The target is a DUF3759 domain-containing protein from Trebonia kvetii.

Target sequence: MLASPWCPHTGATRFLLLSRYGARAQWIKFGPMGLFSHHHARDAYDQVYGGGRPPHEVTHELLAGAAAFEAMRMYEHHRERQGIPEHHELAKELLAGFAAAEIEKHFENNRYGHLNHRDARRLAEQQAEYLWQERHGR

Starting binder sequence: MEEVLDMLRFLLPPEQREELLRFIRKNPPSSSPEEIFLKMMYFLKRNGGSPSLRRKLEFVFEVFMRRREEREREE

The predicted pose of the binder on its target:
Amino acid sequence: MLASPWCPHTGATRFLLLSRYGARAQWIKFGPMGLFSHHHARDAYDQVYGGGRPPHEVTHELLAGAAAFEAMRMYEHHRERQGIPEHHELAKELLAGFAAAEIEKHFENNRYGHLNHRDARRLAEQQAEYLWQERHGR
Amino acid sequence: MEEVLDMLRFLLPPEQREELLRFIRKNPPSSSPEEIFLKMMYFLKRNGGSPSLRRKLEFVFEVFMRRREEREREE
């Protein structure tokens, strides 16, 4: 299986997994689309950042969900404190970059050598975009 | 350049916006997005930008540049 979770199909952003992954492999993950909903991303965040999961048990999906949730938290706090409109023009890029930075931080500690750094980062970027779309319907 | 400034403006407290503009006027970047980014990183380092904030901006810039390149290739 290729390491990339994204499909370049147009119009499939919210249904990417259904159109690209006709097989059932994506149903092993914590959601019907292979990306975490808000609630599951929060659980991932609590387990990774709260220390509830040993690092060697952390999957790409769990780490990506946790990083994306933290990115959303940082964005929301910055937006509210700065008085910036909810729909910032570059919100997706900001969230994706925040998620990538969190992944890089995790890998700097050498705790996740069983994971592919590039795959975790790209999944985290996608997860952050999904959380944004879920919250704002876009 | 405006897009990079928007990213920095989002991350900066409002009171630091004028300091950023003064810094840019004194050190005008070339048209290169990379040079603009590097000067912004220098500004953050001098004006209380944490290493964590600078790291976040690095990845935001990488994502921004990657998406611009992807759009240009599709044209």

All structures and binding effects described here are predicted by computation, and none has been measured in a laboratory.

The first variant puts F64V+R67A into the starting binder, and predicted affinity falls. In the binder's fourth helix, R67 forms salt bridges with target E93 and E129, while F64 only grazes E93. The variant has no reliable pose. Losing a positive charge beside these glutamates is a plausible cause, but the substitutions cannot be separated.

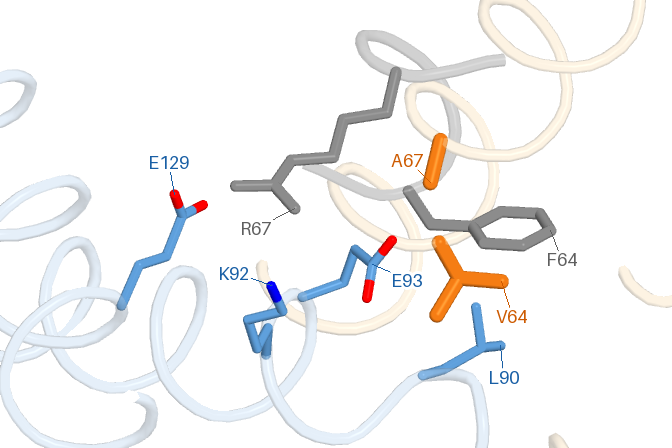
R67A and F64V near target L90, K92, E93 and E129, with old side chains in gray, new ones in orange and target residues in blue. These views use one predicted model apiece and draw its polar contacts as dashes; some don't hold up in repeat predictions, and the text doesn't count them.

E69A leaves predicted affinity about the same. Neither side chain at this fourth-helix position keeps a steady contact with the target, and a hydrogen bond gained between the binder's L12 backbone and target Q82 brings no clear benefit. The starting design remains the current lead.

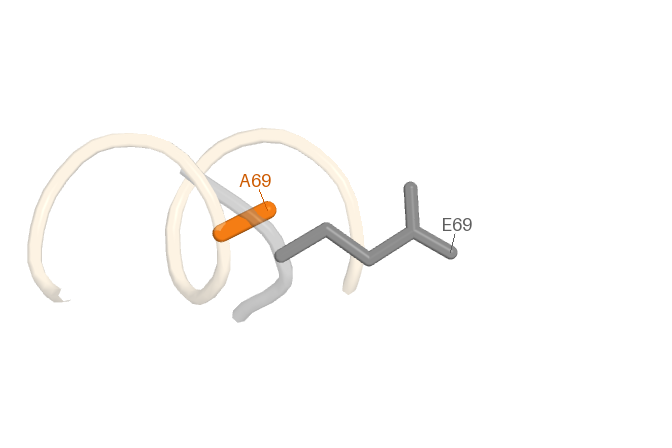
E69A, with no target residue close enough to be drawn.

With I36L+F59T+R68L+E75Q, predicted affinity rises, and this variant becomes the current lead. In the fourth helix, F59 spans target G97, A100, A101, E104 and R121, whereas the smaller threonine keeps to A100, A101 and E104. L68 brushes target L90 and E93, where arginine had no steady contact, and binder positions 36 and 75 still have none. The pose shifts, bringing binder M7 onto target Y75 and F98 and drawing binder F10 off Y75, R79 and L94. Threonine may let the helices settle differently, though no one substitution can be credited.

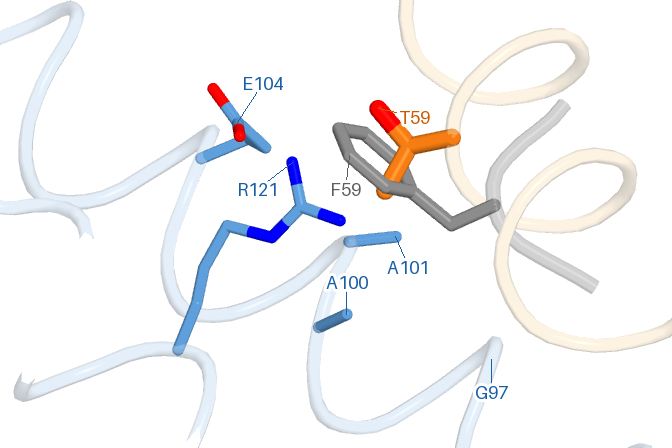
F59T among target G97, A100, A101, E104 and R121.

D6Y+R66Y makes predicted affinity fall. Position 6, in the binder's first helix, only skims target I84 either way. R66 sits near the like charge of target R121 but forms a salt bridge with E125, and tyrosine makes no steady contact in its place. The lost bridge is the more visible explanation.

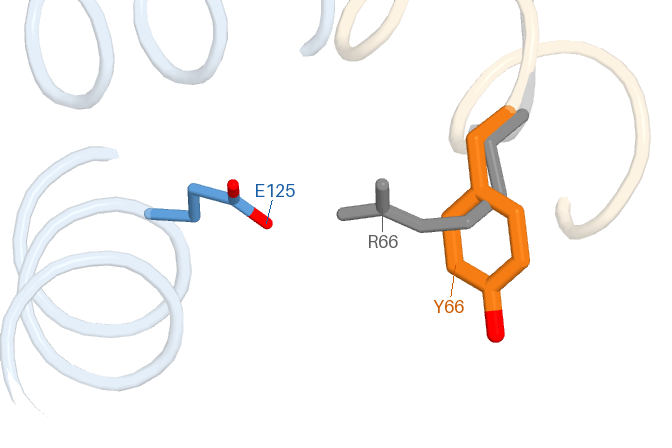
R66Y beside target E125.

For S52D+R67K, predicted affinity is essentially unchanged, and the pair is not kept. Binder K67 preserves arginine's packing on target E93 and A96 and its bridge to E129, and adds a bridge to E125. At the other end of the fourth helix, D52 puts a negative charge near target E108, which serine only brushed. A gain and a penalty may be cancelling.

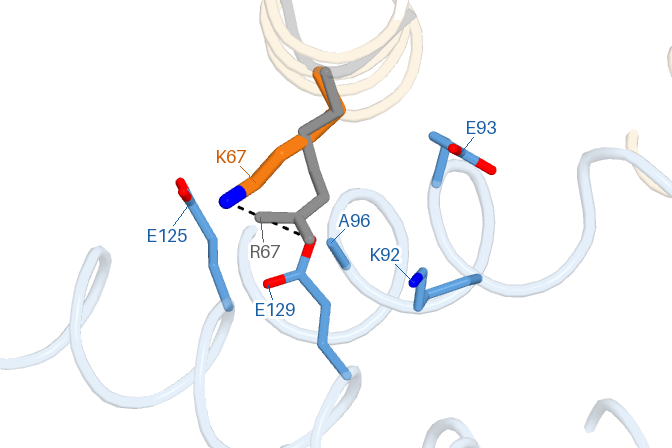
R67K with target E93, A96, E125 and E129.

F64Y+R67L sends predicted affinity down sharply, with no dependable pose. In the current lead, F64 rests on target L90, E93 and L94, and R67 pairs with E129. Tyrosine brings a hydroxyl to a largely nonpolar contact, and leucine cannot form the salt bridge. As in the first variant, either position could be responsible.

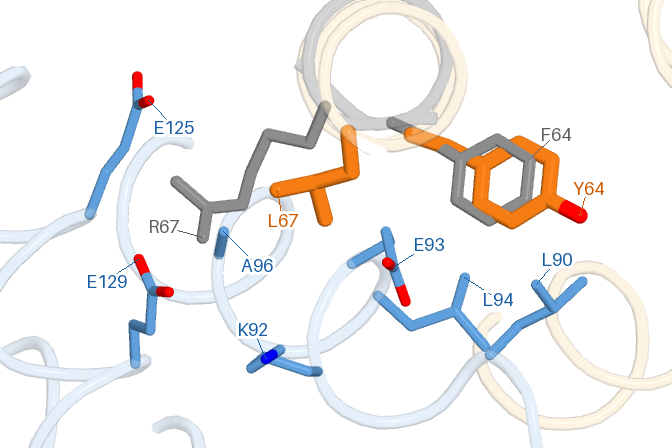
R67L and F64Y, laid onto the earlier design's pose, near target L90, E93, L94 and E129.

With E3Q+M7F+F10Q+R55Y, predicted affinity falls and the binder's placement becomes uncertain. The current lead's first helix sets E3 against target H88, M7 against Y75, L94 and F98, and F10 against H78, while its R55 bridges to target E108. A rigid ring may fit poorly where flexible methionine sat, and tyrosine cannot replace the charge of R55, but the cause is unresolved.

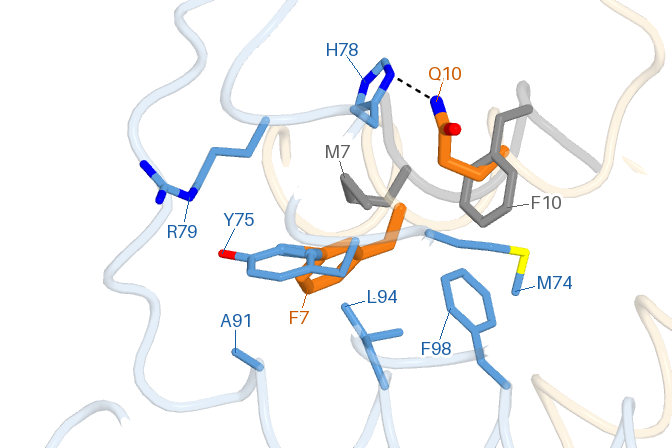
M7F and F10Q near target Y75, H78, L94 and F98.

R9K+L11M gives a rise in predicted affinity and becomes the current lead. Neither original first-helix residue has a steady contact. Now K9 lightly touches target Q82, and M11 lies against target F98, which binder M7 leaves. Binder K56 also gains contact with target K105. Methionine's reach toward the aromatic ring may help, although the lysine could matter as well.

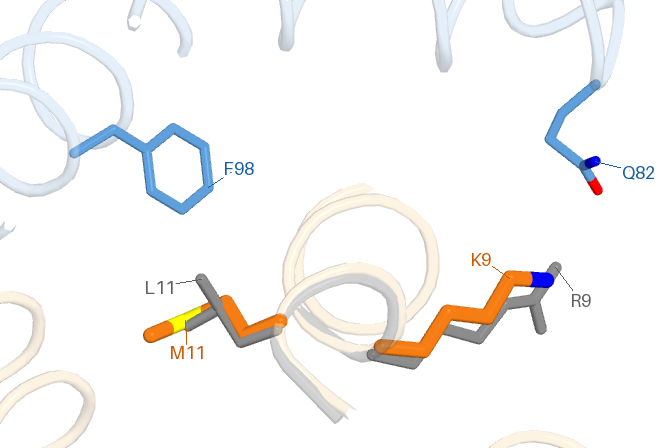
R9K and L11M with target Q82 and F98.

Under E3D+L8E+S52E+R71K, predicted affinity falls steeply and no convincing pose emerges. Binder L8 lies on target L94 and F98, an unwelcoming place for a charge. S52 hydrogen-bonds to target E108, which glutamate could repel. R71 bridges to target E89 and E93 and bonds to the E89 backbone, a network lysine may struggle to reproduce, and E3 packs on target I84. Several of these changes could contribute.

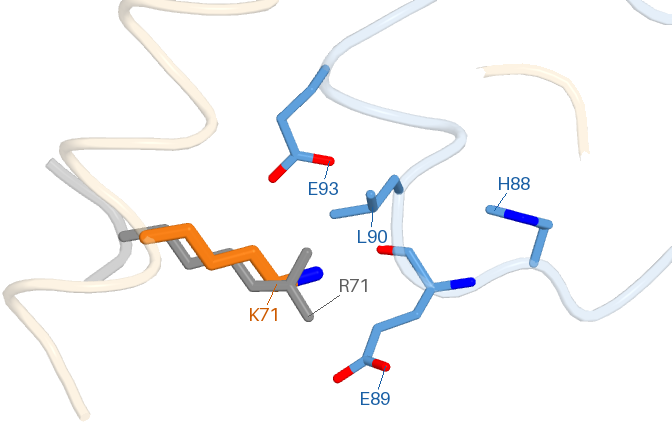
R71K near target H88, E89, L90 and E93.

V4D+M7Q produces a large fall in predicted affinity, again without a trustworthy pose. Binder V4 covers target L94, and M7 lies among Y75, R79, I84 and L94. Both substitutions put polar groups into nonpolar packing, where they would probably shed water without finding good partners.

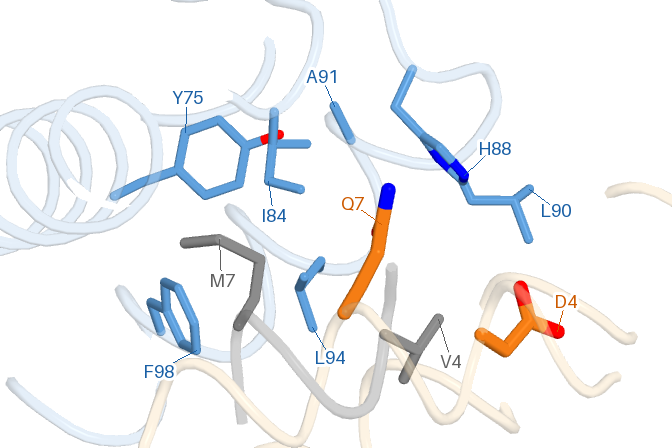
M7Q and V4D near target Y75, I84, L94 and F98.

With V60M+E62D+R66A+R71H, predicted affinity falls heavily, and the complex cannot be modelled with confidence. Binder V60 sits on target G97 and F98, where methionine may be too long. E62, R66 and R71 form salt bridges with target R121, E125 and the E89/E93 pair, respectively. Shortening the first and replacing the other two puts charge pairing at risk along much of the fourth helix.

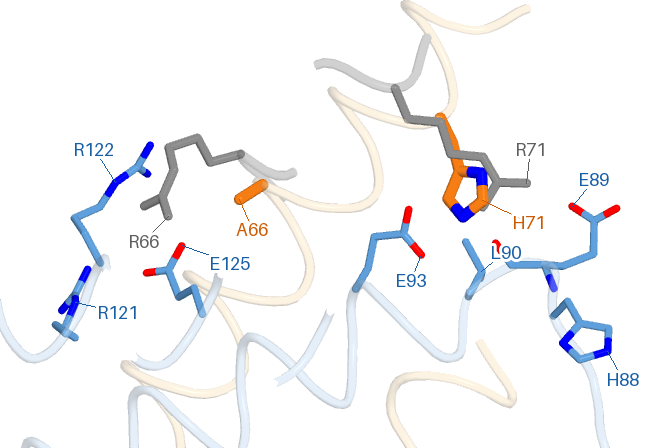
R71H and R66A, laid onto the earlier design's pose, near target E89, E93, R121 and E125.

F10L+R67K makes predicted affinity rise, and both substitutions enter the current lead. Binder F10 contacts target H78 and Q82, whereas leucine contacts M74 and H78. Nearby, binder D6 gains a hydrogen bond to H78, and M7 reaches target H88 and A91. K67 again adds a bridge to target E125 while keeping the one to E129.

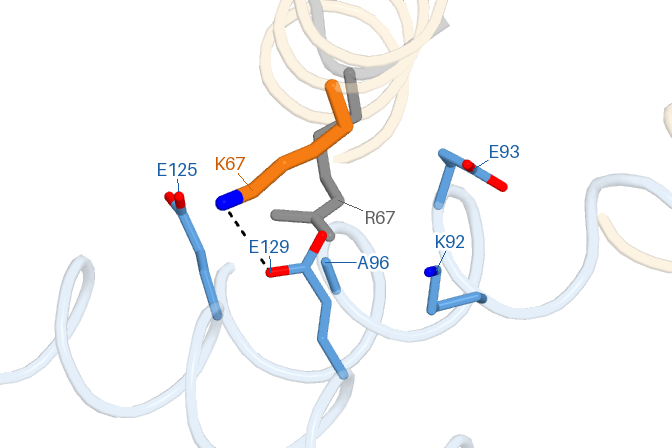
R67K with target E93, A96, E125 and E129.

L10F reverses one of those substitutions, and predicted affinity falls. The ring returns to target H78 and Q82 and gives up M74. The binder also loses the D6 bond to target H78, V4 packing on L94 and M7 packing on H88. This isolates a benefit of leucine, whose smaller size probably lets the first helix seat better, and L10 stays.

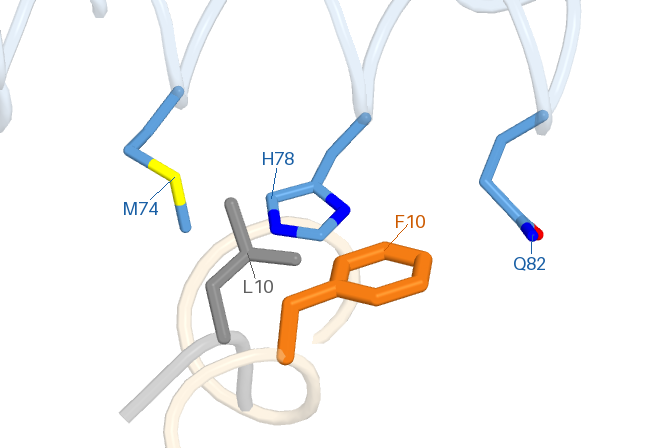
L10F beside target M74, H78 and Q82.

With K56R alone, predicted affinity rises, giving a new current lead. Both side chains at this fourth-helix position pack on target A101 and K105, and arginine also brings its charge close to that of K105. These contacts do not explain the gain.

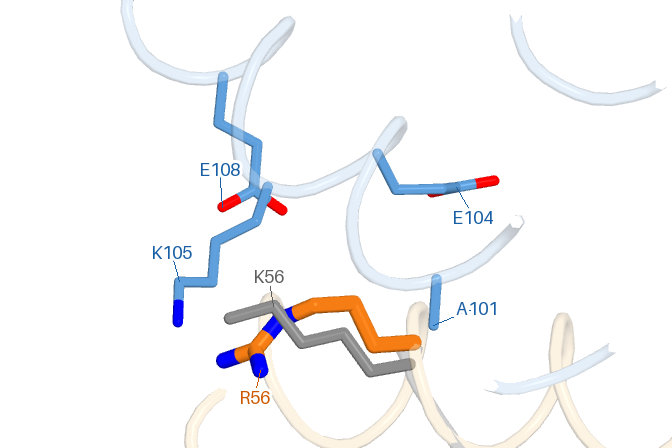
K56R near target A101, E104, K105 and E108.

S52I+R71N brings a steep fall in predicted affinity. Isoleucine still touches target E108 but cannot make serine's hydrogen bond. Binder R71 bridges to target E89 and E93, bonds to the E89 backbone and packs on L90, while short, neutral asparagine manages only a hydrogen bond to E93. Binder E3 also loses its bond to the E89 backbone, suggesting a looser hold on this target loop.

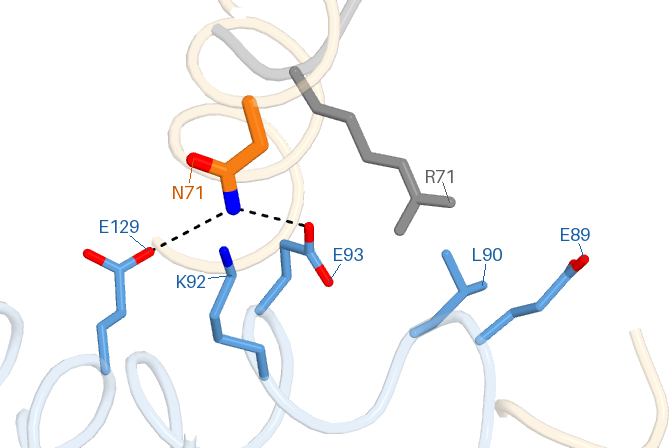
R71N near target E89, L90 and E93.

After K9R, predicted affinity falls markedly. Binder K9 only grazes target H78, and arginine has no steady contact, so direct contacts explain little. However, binder D6 loses its salt bridge to target R79 and its hydrogen bond to H88, and E3 loses its bond to the E89 backbone. Position 9 seems to act indirectly on these polar contacts of the first helix.

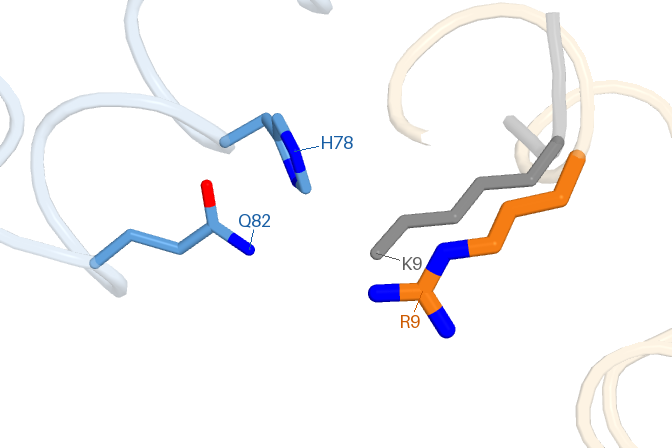
K9R near target H78 and Q82.

E3L+R56E leads to a large fall in predicted affinity. Binder E3 packs on target H88 and bonds to the E89 backbone despite the nearby like charge, and leucine keeps neither contact. E56 still touches target K105 but leaves A101 and lies near the negative E108. Binder D6 also loses its links to target R79, Q82 and H88, so both helices appear to suffer.

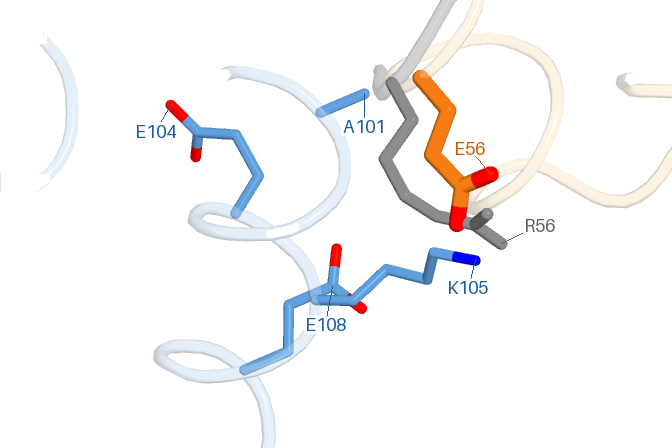
R56E near target A101, E104, K105 and E108.

With D6A+S52E+R56T+F64L, predicted affinity falls sharply. Binder D6 hydrogen-bonds to target H78, Q82 and H88 and bridges to R79, whereas alanine merely skims H88. T56 only brushes the surface that arginine packed on, and L64 keeps target L94 but loses L90 and E93. E52 trades serine's bond to target E108 for a salt bridge with K105, which apparently cannot offset the losses.

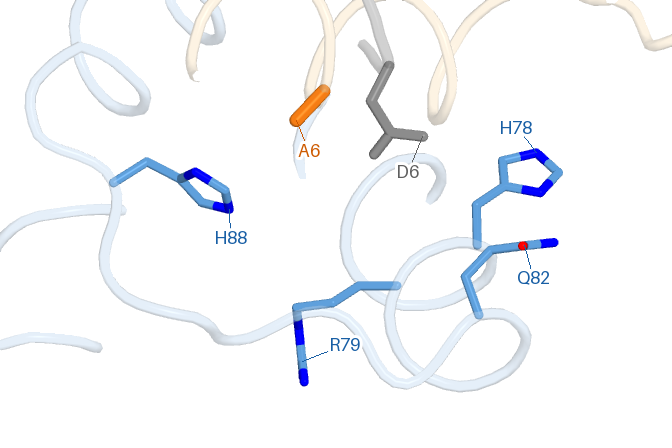
D6A among target H78, R79, Q82 and H88.

The best design overall is the K56R variant, which carries R9K+F10L+L11M+I36L+K56R+F59T+R67K+R68L+E75Q. Its predicted affinity is far above that of the starting binder, and its interface is modelled with confidence.

Final binder sequence: MEEVLDMLKLMLPPEQREELLRFIRKNPPSSSPEELFLKMMYFLKRNGGSPSLRRRLETVFEVFMRKLEEREREQ

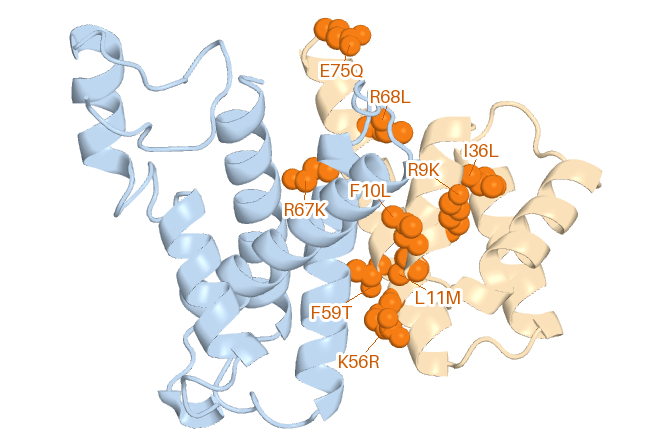
The final complex, with the target in pale blue, the binder in pale orange and side chains that differ from the start as orange spheres.

The predictions favor a binder whose first and fourth helices cover the target's nonpolar patch around L90, L94, G97 and F98. Binder V4, M7, M11, V60 and F64 supply that packing, with leucine preferred to phenylalanine at position 10 against target M74 and H78, and a compact T59 beside target A100, A101 and E104.

Around this core, the predictions favor matched polar groups. Binder D6 engages target H78, R79, Q82 and H88, and E3 holds the E89 backbone. Positive side chains meet the target's glutamates: R55 at E108, R66 at E125, K67 at E125 and E129, and R71 at E89 and E93. Binder E62 pairs with target R121, and S52 bonds to E108. Lysine is preferred to arginine at binder position 9 and arginine to lysine at 56, though direct contacts explain neither choice.

The predictions argue against polar or charged residues at binder positions 4, 7 and 8, acids close to target E108, and removing the charge at binder positions 6, 66, 67 or 71. These cautions come from combined substitutions, so they are less certain than the single-position results at 9, 10 and 56.